A Nanobody Against a Class I SAM-Dependent Methyltransferase

The target is a class I SAM-dependent methyltransferase from Bradyrhizobium diazoefficiens, and the sequence shown may be one domain of it. The binder is a nanobody, and residues in both chains are numbered sequentially from the first one shown.

Target sequence: MTCAGKRKRERSWRIEYRAPADARATGLPAGSIDCAVSVETLEHIPKSDIAAIFKELRRIMRPDGLVLMQIDYGDHFKGFDPSISSFNFLTYSEGDWAPFQSRFQYVNRLRHSEYLQLFREAGFELLSDQPDRRPPEQDILRRLAPCFRGFSEEDLFTLGSLIVGRPADLPGSN

Starting nanobody sequence: DVQLVESGGGLVQPGGSLRLSCAASESTLSKYAMAWYRQGPGEQRELVAVILQDGELVYADSVKGRFTISRDNAKNMVYLLMSNLRPEDTAVYYCNRLTSGPWGQGTQVTVSS

Predicted structure:
């Protein structure tokens, strides 16, 4: 990707998504921001709220704006128990996973492809995708919970990503 | 895996300048957006500056106009030039490819009179 047609070489972010409270309804004017950044935040937000956040972001973003999203797809319990895989939580059914959640440490288990789908559905296009792909782990695959069986091995073993995008040019904008 | 080693930190008076360096062990730097993060005492690690693959620069508002991220793909290096430093810039600074890890040891910057 090049920015040769743009007049800006430097940007500062105006919105950093740290919690979901007002991100779905910012109060900002349409087309008013030129850069939004999210760092290790979206994995702590339910999928439906992420979809709503992306729709609001699409509304407030300038047509030539940028969105940068750095997302962690790993099992956060590895920080407490380094002996487990970063993908260990893919082995739990939703029912078995629920007891590990708390109001202070909610973590969704969305995979990279799901974020990309939500982003595109909200009217964004990708400029860059920088996934941290890891080798498949056979123990995890053998114990994979049924809810994850529809994902490719590549998607399952993506540990994180930087996603860079912009508002899509939508045909039929009248 | 890529090894990232930060250097150039130190003790500096308010208003001073430092240049941080980040050396990568592999010549894959040009394929990635690169970033500097910092972590102050008792704080979470925060993103400070980003350089995209196409050279576009993005800064936290708190450092824009004072900090400059750059890279030299031939030397496989990323830099953070910090000027007009303030006590709140005191932190351990890390560079990364904007992934979950791995993190280097970082380089300590202390701004104190």
């Amino acid at each position: 990707m090049t920015c040769a047609g743009k007049r800006k070489r430097e940007r500062s972010w105006r919105i950093e998504y740290r919690a979901p409270a007002d991100a779905r309804a910012t109060g900002l004017p349409a087309g008013s921001i030129d850069c939004a950044v999210s760092v290790e935040t979206l994995e702590h937000i339910p999928k439906s709220d992420i979809a709503a956040i992306f729709k609001e972001l699409r509304r407030i973003m300038r047509p030539d704006g940028l969105v940068l999203m750095q997302i962690d797809y790993g099992d956060h319990f590895k920080g407490f128990d380094p002996s487990i895989s970063s993908f260990n939580f893919l082995t739990y059914s939703e029912g078995d996973w629920a007891p590990f959640q708390s109001r202070f440490q909610y973590v969704n288990r969305l995979r990279h492809s799901e974020y990309l789908q939500l982003f595109r559905e909200a009217g964004f296009e990708l400029l860059s995708d920088q996934p941290d792909r890891r080798p498949p782990e056979q123990d995890i695959l053998r114990r994979l919970a049924p809810c994850f069986r529809g994902f490719s091995e590549e998607d399952l073993f993506t540990l994180g990503s930087l996603i860079v995008g912009r508002p899509a040019d939508l045909p039929g904008s009248n | 895996d890529v090894q990232l080693v930060e250097s150039g930190g130190g003790l500096v008076q308010p208003g001073g300048s430092l240049r941080l360096s980040c050396a990568a062990s592999e010549s894959t730097l040009s394929k990635y957006a690169m970033a500097w993060y910092r972590q102050g005492p008792g704080e979470q690690r925060e993103l400070v500056a980003v350089i995209l693959q196409d050279g576009e620069l993005v800064y936290a508002d708190s450092v824009k106009g004072r900090f400059t991220i750059s890279r030299d793909n031939a030397k496989n290096m990323v830099y953070l030039l910090m000027s007009n430093l303030r006590p709140e810039d005191t932190a351990v600074y890390y560079c990364n490819r904007l992934t979950s890890g791995p993190w280097g040891q970082g380089t300590q910057v202390t701004v104190s009179s």

Every structure described here, and every judgment of stronger or weaker binding, comes from computation and not from a laboratory measurement.

The first candidate carries two mutations in CDR2 of the nanobody, Gln53 to Arg and Glu56 to Phe. In the starting design, Gln53 hydrogen-bonds to the target's Ser128 and Gln130, while Glu56 packs against the target's Arg9 and Arg11 and forms a salt bridge with Arg11. The pair is expected to hurt badly, and the starting design remains the best design so far. The model settles on no reliable placement for this candidate, so its new contacts cannot be read. One likely factor is that Phe has no charge with which to answer Arg11, though the two mutations cannot be separated.

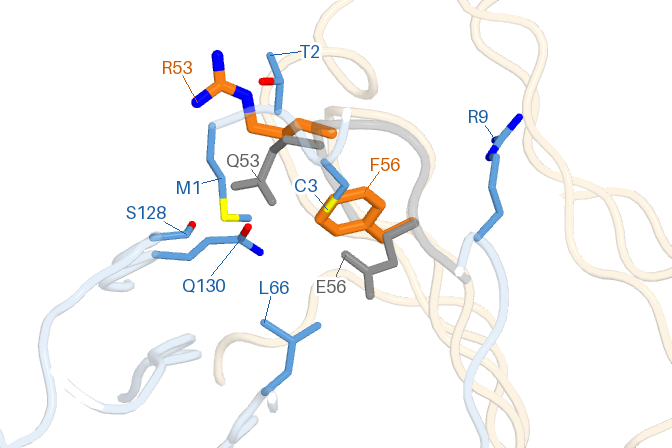
Glu56 to Phe and Gln53 to Arg, laid onto the earlier design's pose, with the old side chains in gray, the new ones in orange and target residues including Arg9, Leu66, Ser128 and Gln130 in blue. The close-ups each come from a single predicted structure, whose polar contacts are dashed; the text goes by what most predictions agree on, which may be fewer bonds.

The next candidate combines Val58 to Ile in CDR2 with Leu98 to Gly in CDR3. Val58 packs on the target's Trp13, and Leu98 packs on the target's Leu162. This candidate is expected to be a stronger binder and becomes the best design so far. Ile58 still covers Trp13 and now reaches Leu66 as well, while Gly98 makes only slight contact with Gln70, Ser161 and Leu162. The larger nonpolar side chain at 58 probably suits this greasy patch, but the calculation does not show how much each mutation contributes.

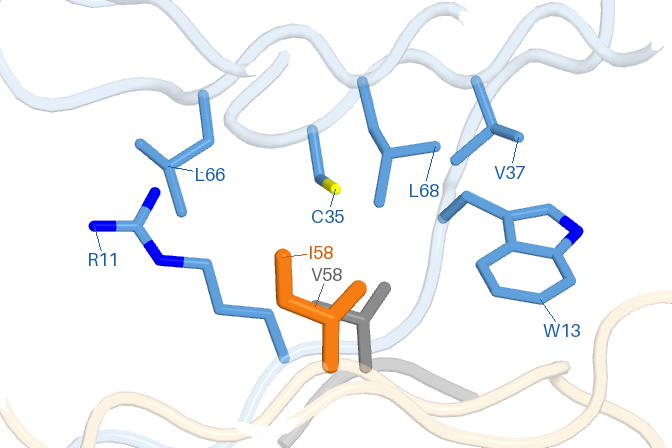
Val58 to Ile, with target residues including Trp13, Cys35, Leu66 and Leu68.

Leu57 to Tyr, in CDR2, is now paired with Arg97 to Gln, in CDR3. Leu57 pairs backbone to backbone with the target's Arg9 and Arg11 and packs on Glu10; the backbone of Arg97 hydrogen-bonds to the target's Gln130. The calculation disfavors the pair, and the best design so far stays unchanged. Tyr57 keeps the packing on Glu10 but loses both backbone pairings, whereas Gln97 keeps its backbone bond. Elsewhere, the nanobody's Tyr37 gains packing on Val39, Glu56 loses its packing on Arg9, and Lys64 loses its packing on Ser12. The lost backbone hydrogen bonds are a plausible cause.

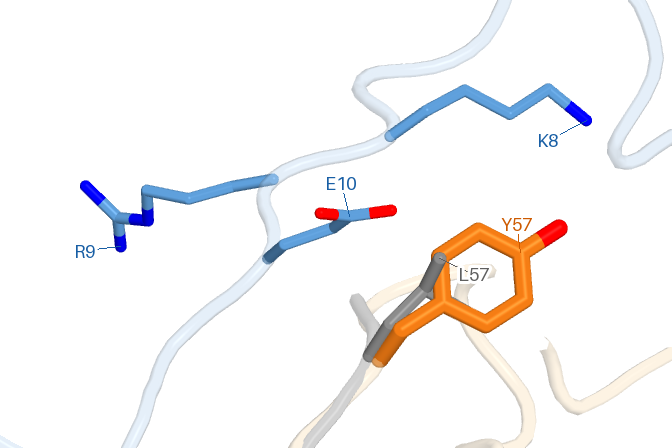
Leu57 to Tyr, with the target's Lys8, Arg9 and Glu10.

Two CDR3 mutations come next, Gly98 to Leu and Ser100 to Lys. Gly98 only grazes Gln70, Ser161 and Leu162 of the target, and Ser100 packs on the target's Leu159. Together they are expected to give a weaker binder, so neither is kept. Leu98 packs on Leu162 again, and Lys100 packs on Asp72 and forms a salt bridge with it. Set against that, Tyr37 no longer packs on Gln70, and Gln53 loses its hydrogen bond to Ser128. An added salt bridge should suit the acidic Asp72, so the lost contacts may matter more, but the contacts alone do not settle it.

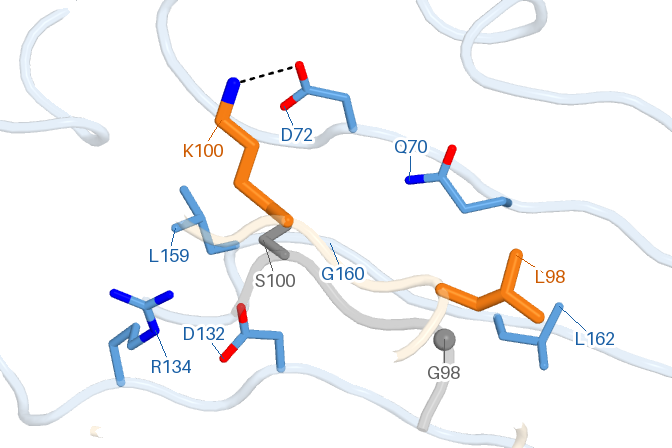
Ser100 to Lys and Gly98 to Leu, with target residues including Gln70, Asp72, Leu159 and Leu162.

Another candidate changes Tyr32 to Asp in CDR1 and Asp54 to Leu in CDR2. Tyr32 packs on the target's Gln130, while Asp54 has no steady contact with the target. The calculation rates the result a weaker binder, and the best design so far is retained. Asp32 still packs on Gln130, and Leu54 finds no steady partner. The contacts hardly explain the drop; perhaps the small, charged Asp covers Gln130 less well than the broad ring of Tyr.

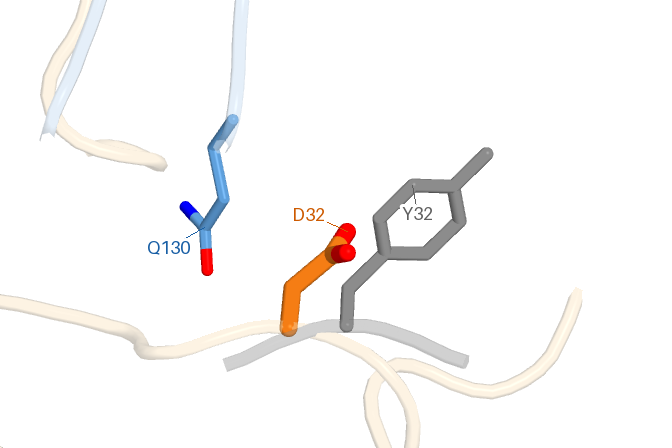
Tyr32 to Asp, with the target's Gln130.

Gly55 to Tyr, in CDR2, then joins Thr99 to Arg, in CDR3. Gly55 makes only a slight contact with the target's Lys8, and Thr99 packs on the target's Asp132. The calculation favors this candidate, which replaces its predecessor as the best design so far. Tyr55 now packs on Lys8. Arg99 packs on Asp132 and adds a salt bridge to it, although it also sits near the like-charged Arg134. Tyr59 loses its backbone pairing with Trp13, and Lys64 its packing on Ser12. Opposite charges at Arg99 and Asp132 offer a likely reason for the gain, but the share due to Tyr55 is unknown.

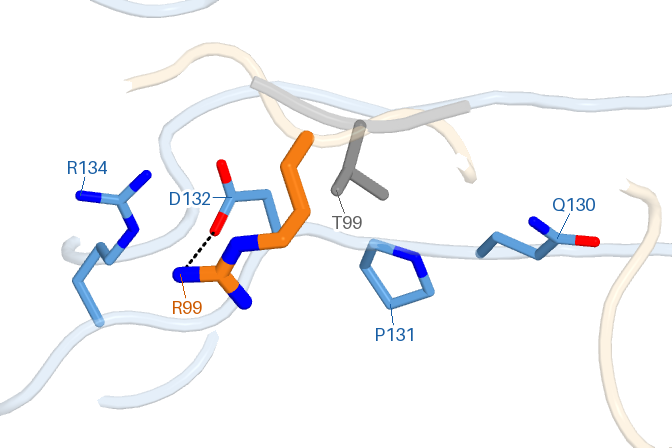
Thr99 to Arg, with the target's Gln130, Pro131, Asp132 and Arg134.

In the following candidate, Ala33 to Tyr in CDR1 accompanies Gly98 to Trp in CDR3. The backbone of Ala33 hydrogen-bonds to the target's Gln130, and Gly98 lightly touches Ser161 and Leu162. The change is expected to hurt severely, and the best design so far stands. No dependable pose emerges, so there are no new contacts to interpret. Both replacements are much larger than the originals, and crowding is a reasonable suspicion.

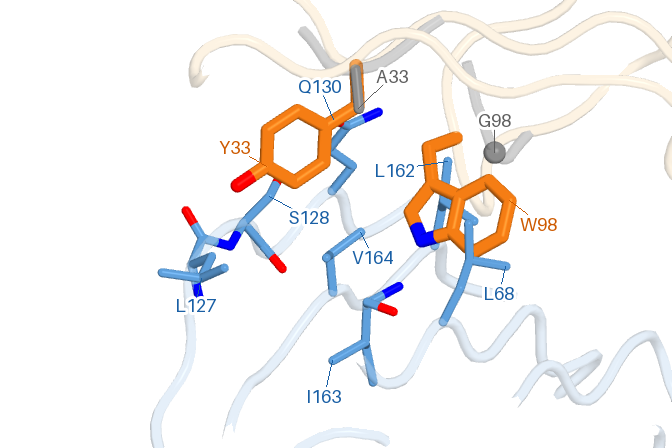
Ala33 to Tyr and Gly98 to Trp, laid onto the earlier design's pose, with target residues including Leu68, Gln130, Leu162 and Val164.

Asp54 to Glu in CDR2 and Gly98 to Lys in CDR3 form the next pair. Asp54 has a slight contact with the target's Arg7, and Gly98 has its light touch on Ser161 and Leu162. This candidate is predicted to bind far more weakly and is set aside. Again the model gives no trustworthy placement. Asp and Glu carry the same charge, so the long, charged Lys beside nonpolar Leu162 is the more likely problem, though this remains an inference.

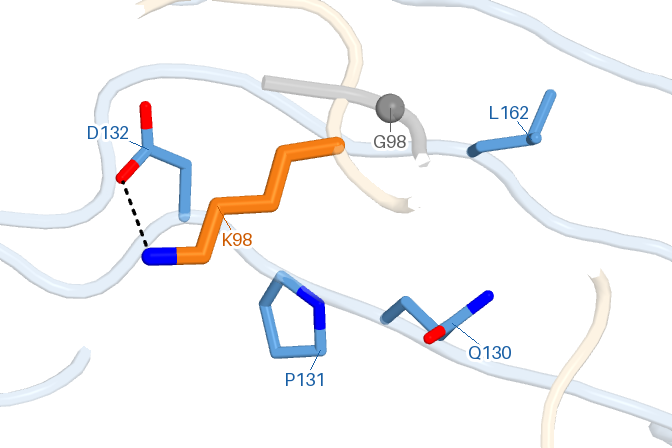
Gly98 to Lys, with the target's Gln130, Pro131, Asp132 and Leu162.

Gly98 to Tyr is next tried alongside Arg99 to Glu, both in CDR3. Gly98 still only brushes Ser161 and Leu162; Arg99 packs on Asp132 and holds a salt bridge with it, close to Arg134. The calculation strongly disfavors the pair, leaving the best design so far in place. The new interface cannot be modelled with confidence. Glu99 would set a negative charge near the negative Asp132, which may account for part of the loss.

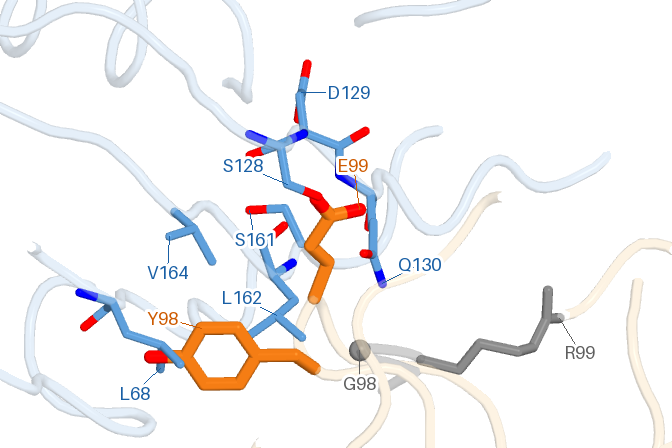
Arg99 to Glu and Gly98 to Tyr, laid onto the earlier design's pose, with target residues including Gln130, Ser161, Leu162 and Val164.

Another pair has Ile58 to Val in CDR2 and Gly98 to Leu in CDR3. Ile58 packs on the target's Trp13 and Cys35, and Gly98 on its own contributes very little. The candidate is expected to be a much weaker binder, and neither mutation is kept. Its pose is too uncertain to read. Both new residues are nonpolar, so polarity is not an obvious explanation; the added size at 98 may be.

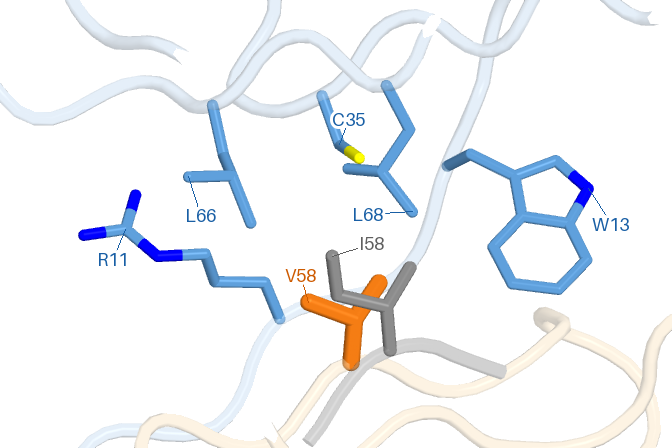
Ile58 to Val, with the target's Arg11, Trp13, Cys35, Leu66 and Leu68.

Ile58 to Val returns, this time with Tyr55 to Asp, also in CDR2. Tyr55 packs on Lys8, and Ile58 on Trp13 and Cys35. The calculation sees essentially no change in binding, and the best design so far is kept. Asp55 has no steady contact, while Val58 packs on Arg11 and Trp13. Tyr37 gains packing on Val39, Leu47 gains packing on Val37, and Tyr59 regains its backbone pairing with Trp13. These gains may offset the losses.

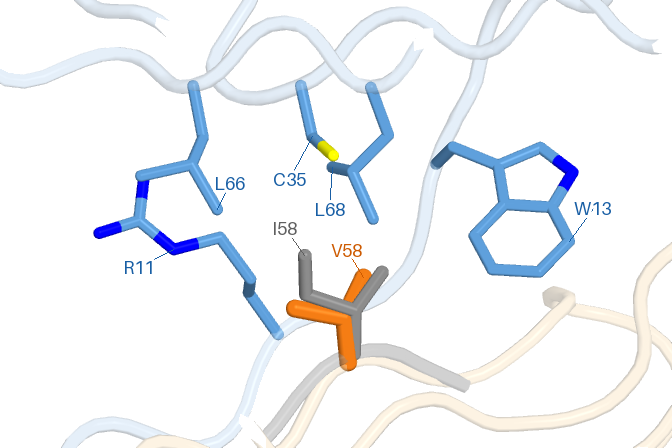
Ile58 to Val in this second pairing, with the target's Arg11, Trp13, Cys35, Leu66 and Leu68.

Ser100 to Lys, in CDR3, now appears as a single mutation. The backbone of Ser100 hydrogen-bonds to the target's Asp132, and its side chain hydrogen-bonds to the backbone of Leu159 and packs there. Alone, the mutation is expected to help, and it gives a new best design so far. Lys100 forms salt bridges with Glu40 and Asp72, packs on Asp72 and Leu159, and keeps the backbone bond to Asp132. Ile58 also gains packing on Leu68. A positive side chain between two acidic residues is a natural explanation, and here the credit belongs to one mutation.

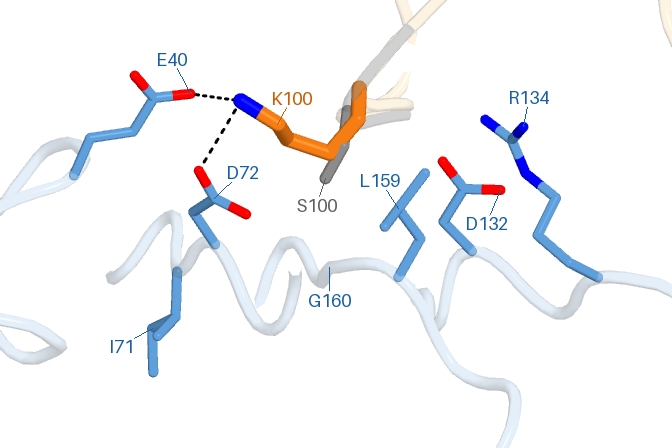
Ser100 to Lys, with target residues including Glu40, Asp72, Asp132 and Leu159.

Asp54 to Glu and Gly98 to Leu are combined in the next candidate. Asp54 has no steady contact, and Gly98 lightly touches Ser161 and Leu162. The pair is expected to hurt greatly, and the best design so far holds. Glu54 just reaches Lys8, and Leu98 packs on Val39 and Leu162, but the whole pose shifts. Tyr55 gains a backbone pairing with Arg9, Leu57 packs on Lys8 and Ile58 on Arg11. In exchange, Tyr32 leaves Gln130, Ala33 loses its backbone bond to Gln130, and Tyr37 loses its hydrogen bond to Gln70. The bulk of Leu98 may push the nanobody out of its former position.

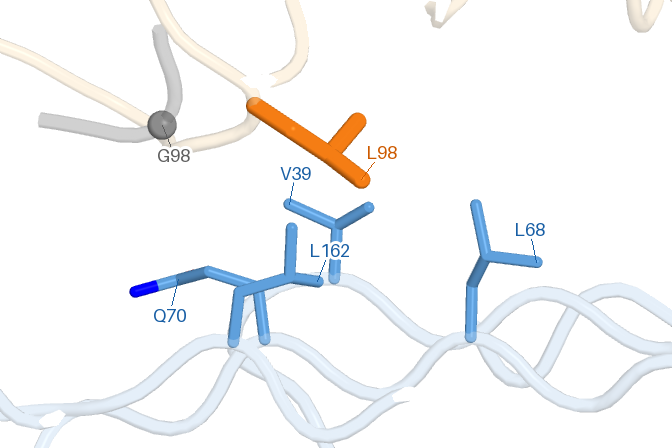
Gly98 to Leu, with the old binder laid onto the new pose and the target's Val39, Leu68, Gln70 and Leu162.

Val50 to Ile and Gln53 to Val, both in CDR2, follow. Val50 packs on the target's Leu68, and Gln53 hydrogen-bonds to Ser128. The calculation predicts a weaker binder, so the best design so far is unchanged. Ile50 keeps Leu68 and adds Leu162, but Val53 has no steady contact. Val's side chain cannot form the hydrogen bond that Gln53 makes, which probably outweighs the extra nonpolar packing.

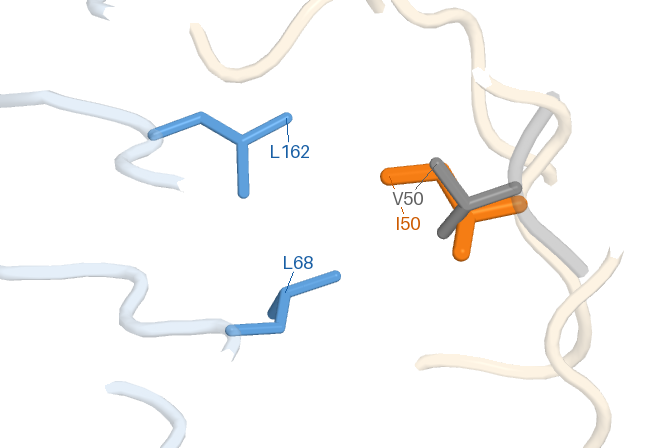
Val50 to Ile, with the target's Leu68 and Leu162.

A further candidate pairs Glu56 to Phe in CDR2 with Arg99 to Ser in CDR3. Glu56 holds its salt bridge with Arg11 and packs on Leu66; Arg99 packs on Asp132 and forms a salt bridge with it. Together the mutations are expected to weaken binding greatly, and they are not kept. Phe56 packs on Arg9, Leu66 and Leu127, and the backbone of Ser99 hydrogen-bonds to Gln70. Gln53 loses its bond to Ser128, Ile58 its packing on Cys35, and Lys100 its backbone bond to Asp132. Removing two salt bridges at once is a likely cause.

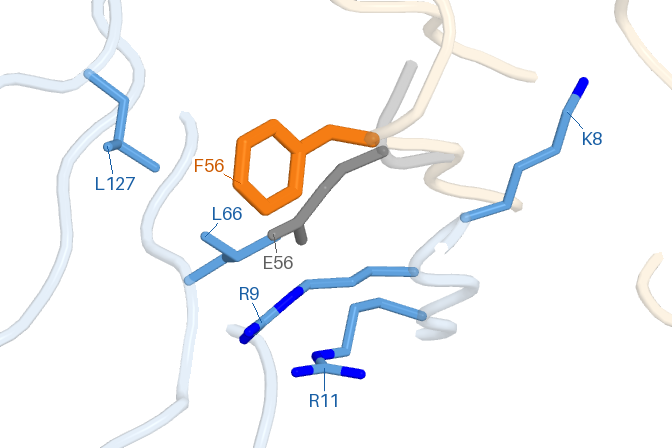
Glu56 to Phe, with the target's Lys8, Arg9, Arg11, Leu66 and Leu127.

The overall best is therefore the candidate that gained Lys100. It differs from the starting design by Tyr55, Ile58, Gly98, Arg99 and Lys100, and is predicted to bind far more strongly.

Final nanobody sequence: DVQLVESGGGLVQPGGSLRLSCAASESTLSKYAMAWYRQGPGEQRELVAVILQDYELIYADSVKGRFTISRDNAKNMVYLLMSNLRPEDTAVYYCNRGRKGPWGQGTQVTVSS

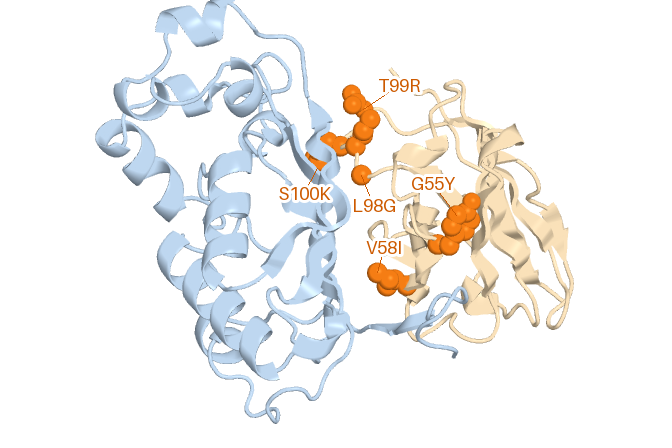
The whole final complex, with the target in pale blue, the nanobody in pale orange and the side chains that differ from the start as orange spheres.

What this target wants, as far as the predictions show, is a nonpolar center with matched charges around it. In CDR2, position 58 favors a nonpolar side chain against Trp13, Cys35, Leu66 and Leu68; Ile serves well, but Val looks nearly as good in one pairing. Val50 already suits Leu68. Position 53 favors a side chain that can hydrogen-bond to Ser128, as Gln does, and position 56 favors an acid facing Arg11. Replacements at both lose, though always alongside another mutation. Tyr55 reaches Lys8, but its value is unproven.

In CDR3, the predictions favor positive side chains facing the target's acids: Lys100 toward Glu40 and Asp72, the one gain isolated here, and Arg99 toward Asp132, where both Glu and Ser appear in losing pairs. Position 98 favors Gly. Leu, Trp, Lys and Tyr there all accompany weaker predictions, so bulk is best avoided, although a partner mutation was present each time. Tyr32, and the backbone bonds of Ala33 and Arg97, hold Gln130 and are best left undisturbed. Leu57 is also best kept, since its one replacement, made together with a change at Arg97, is disfavored.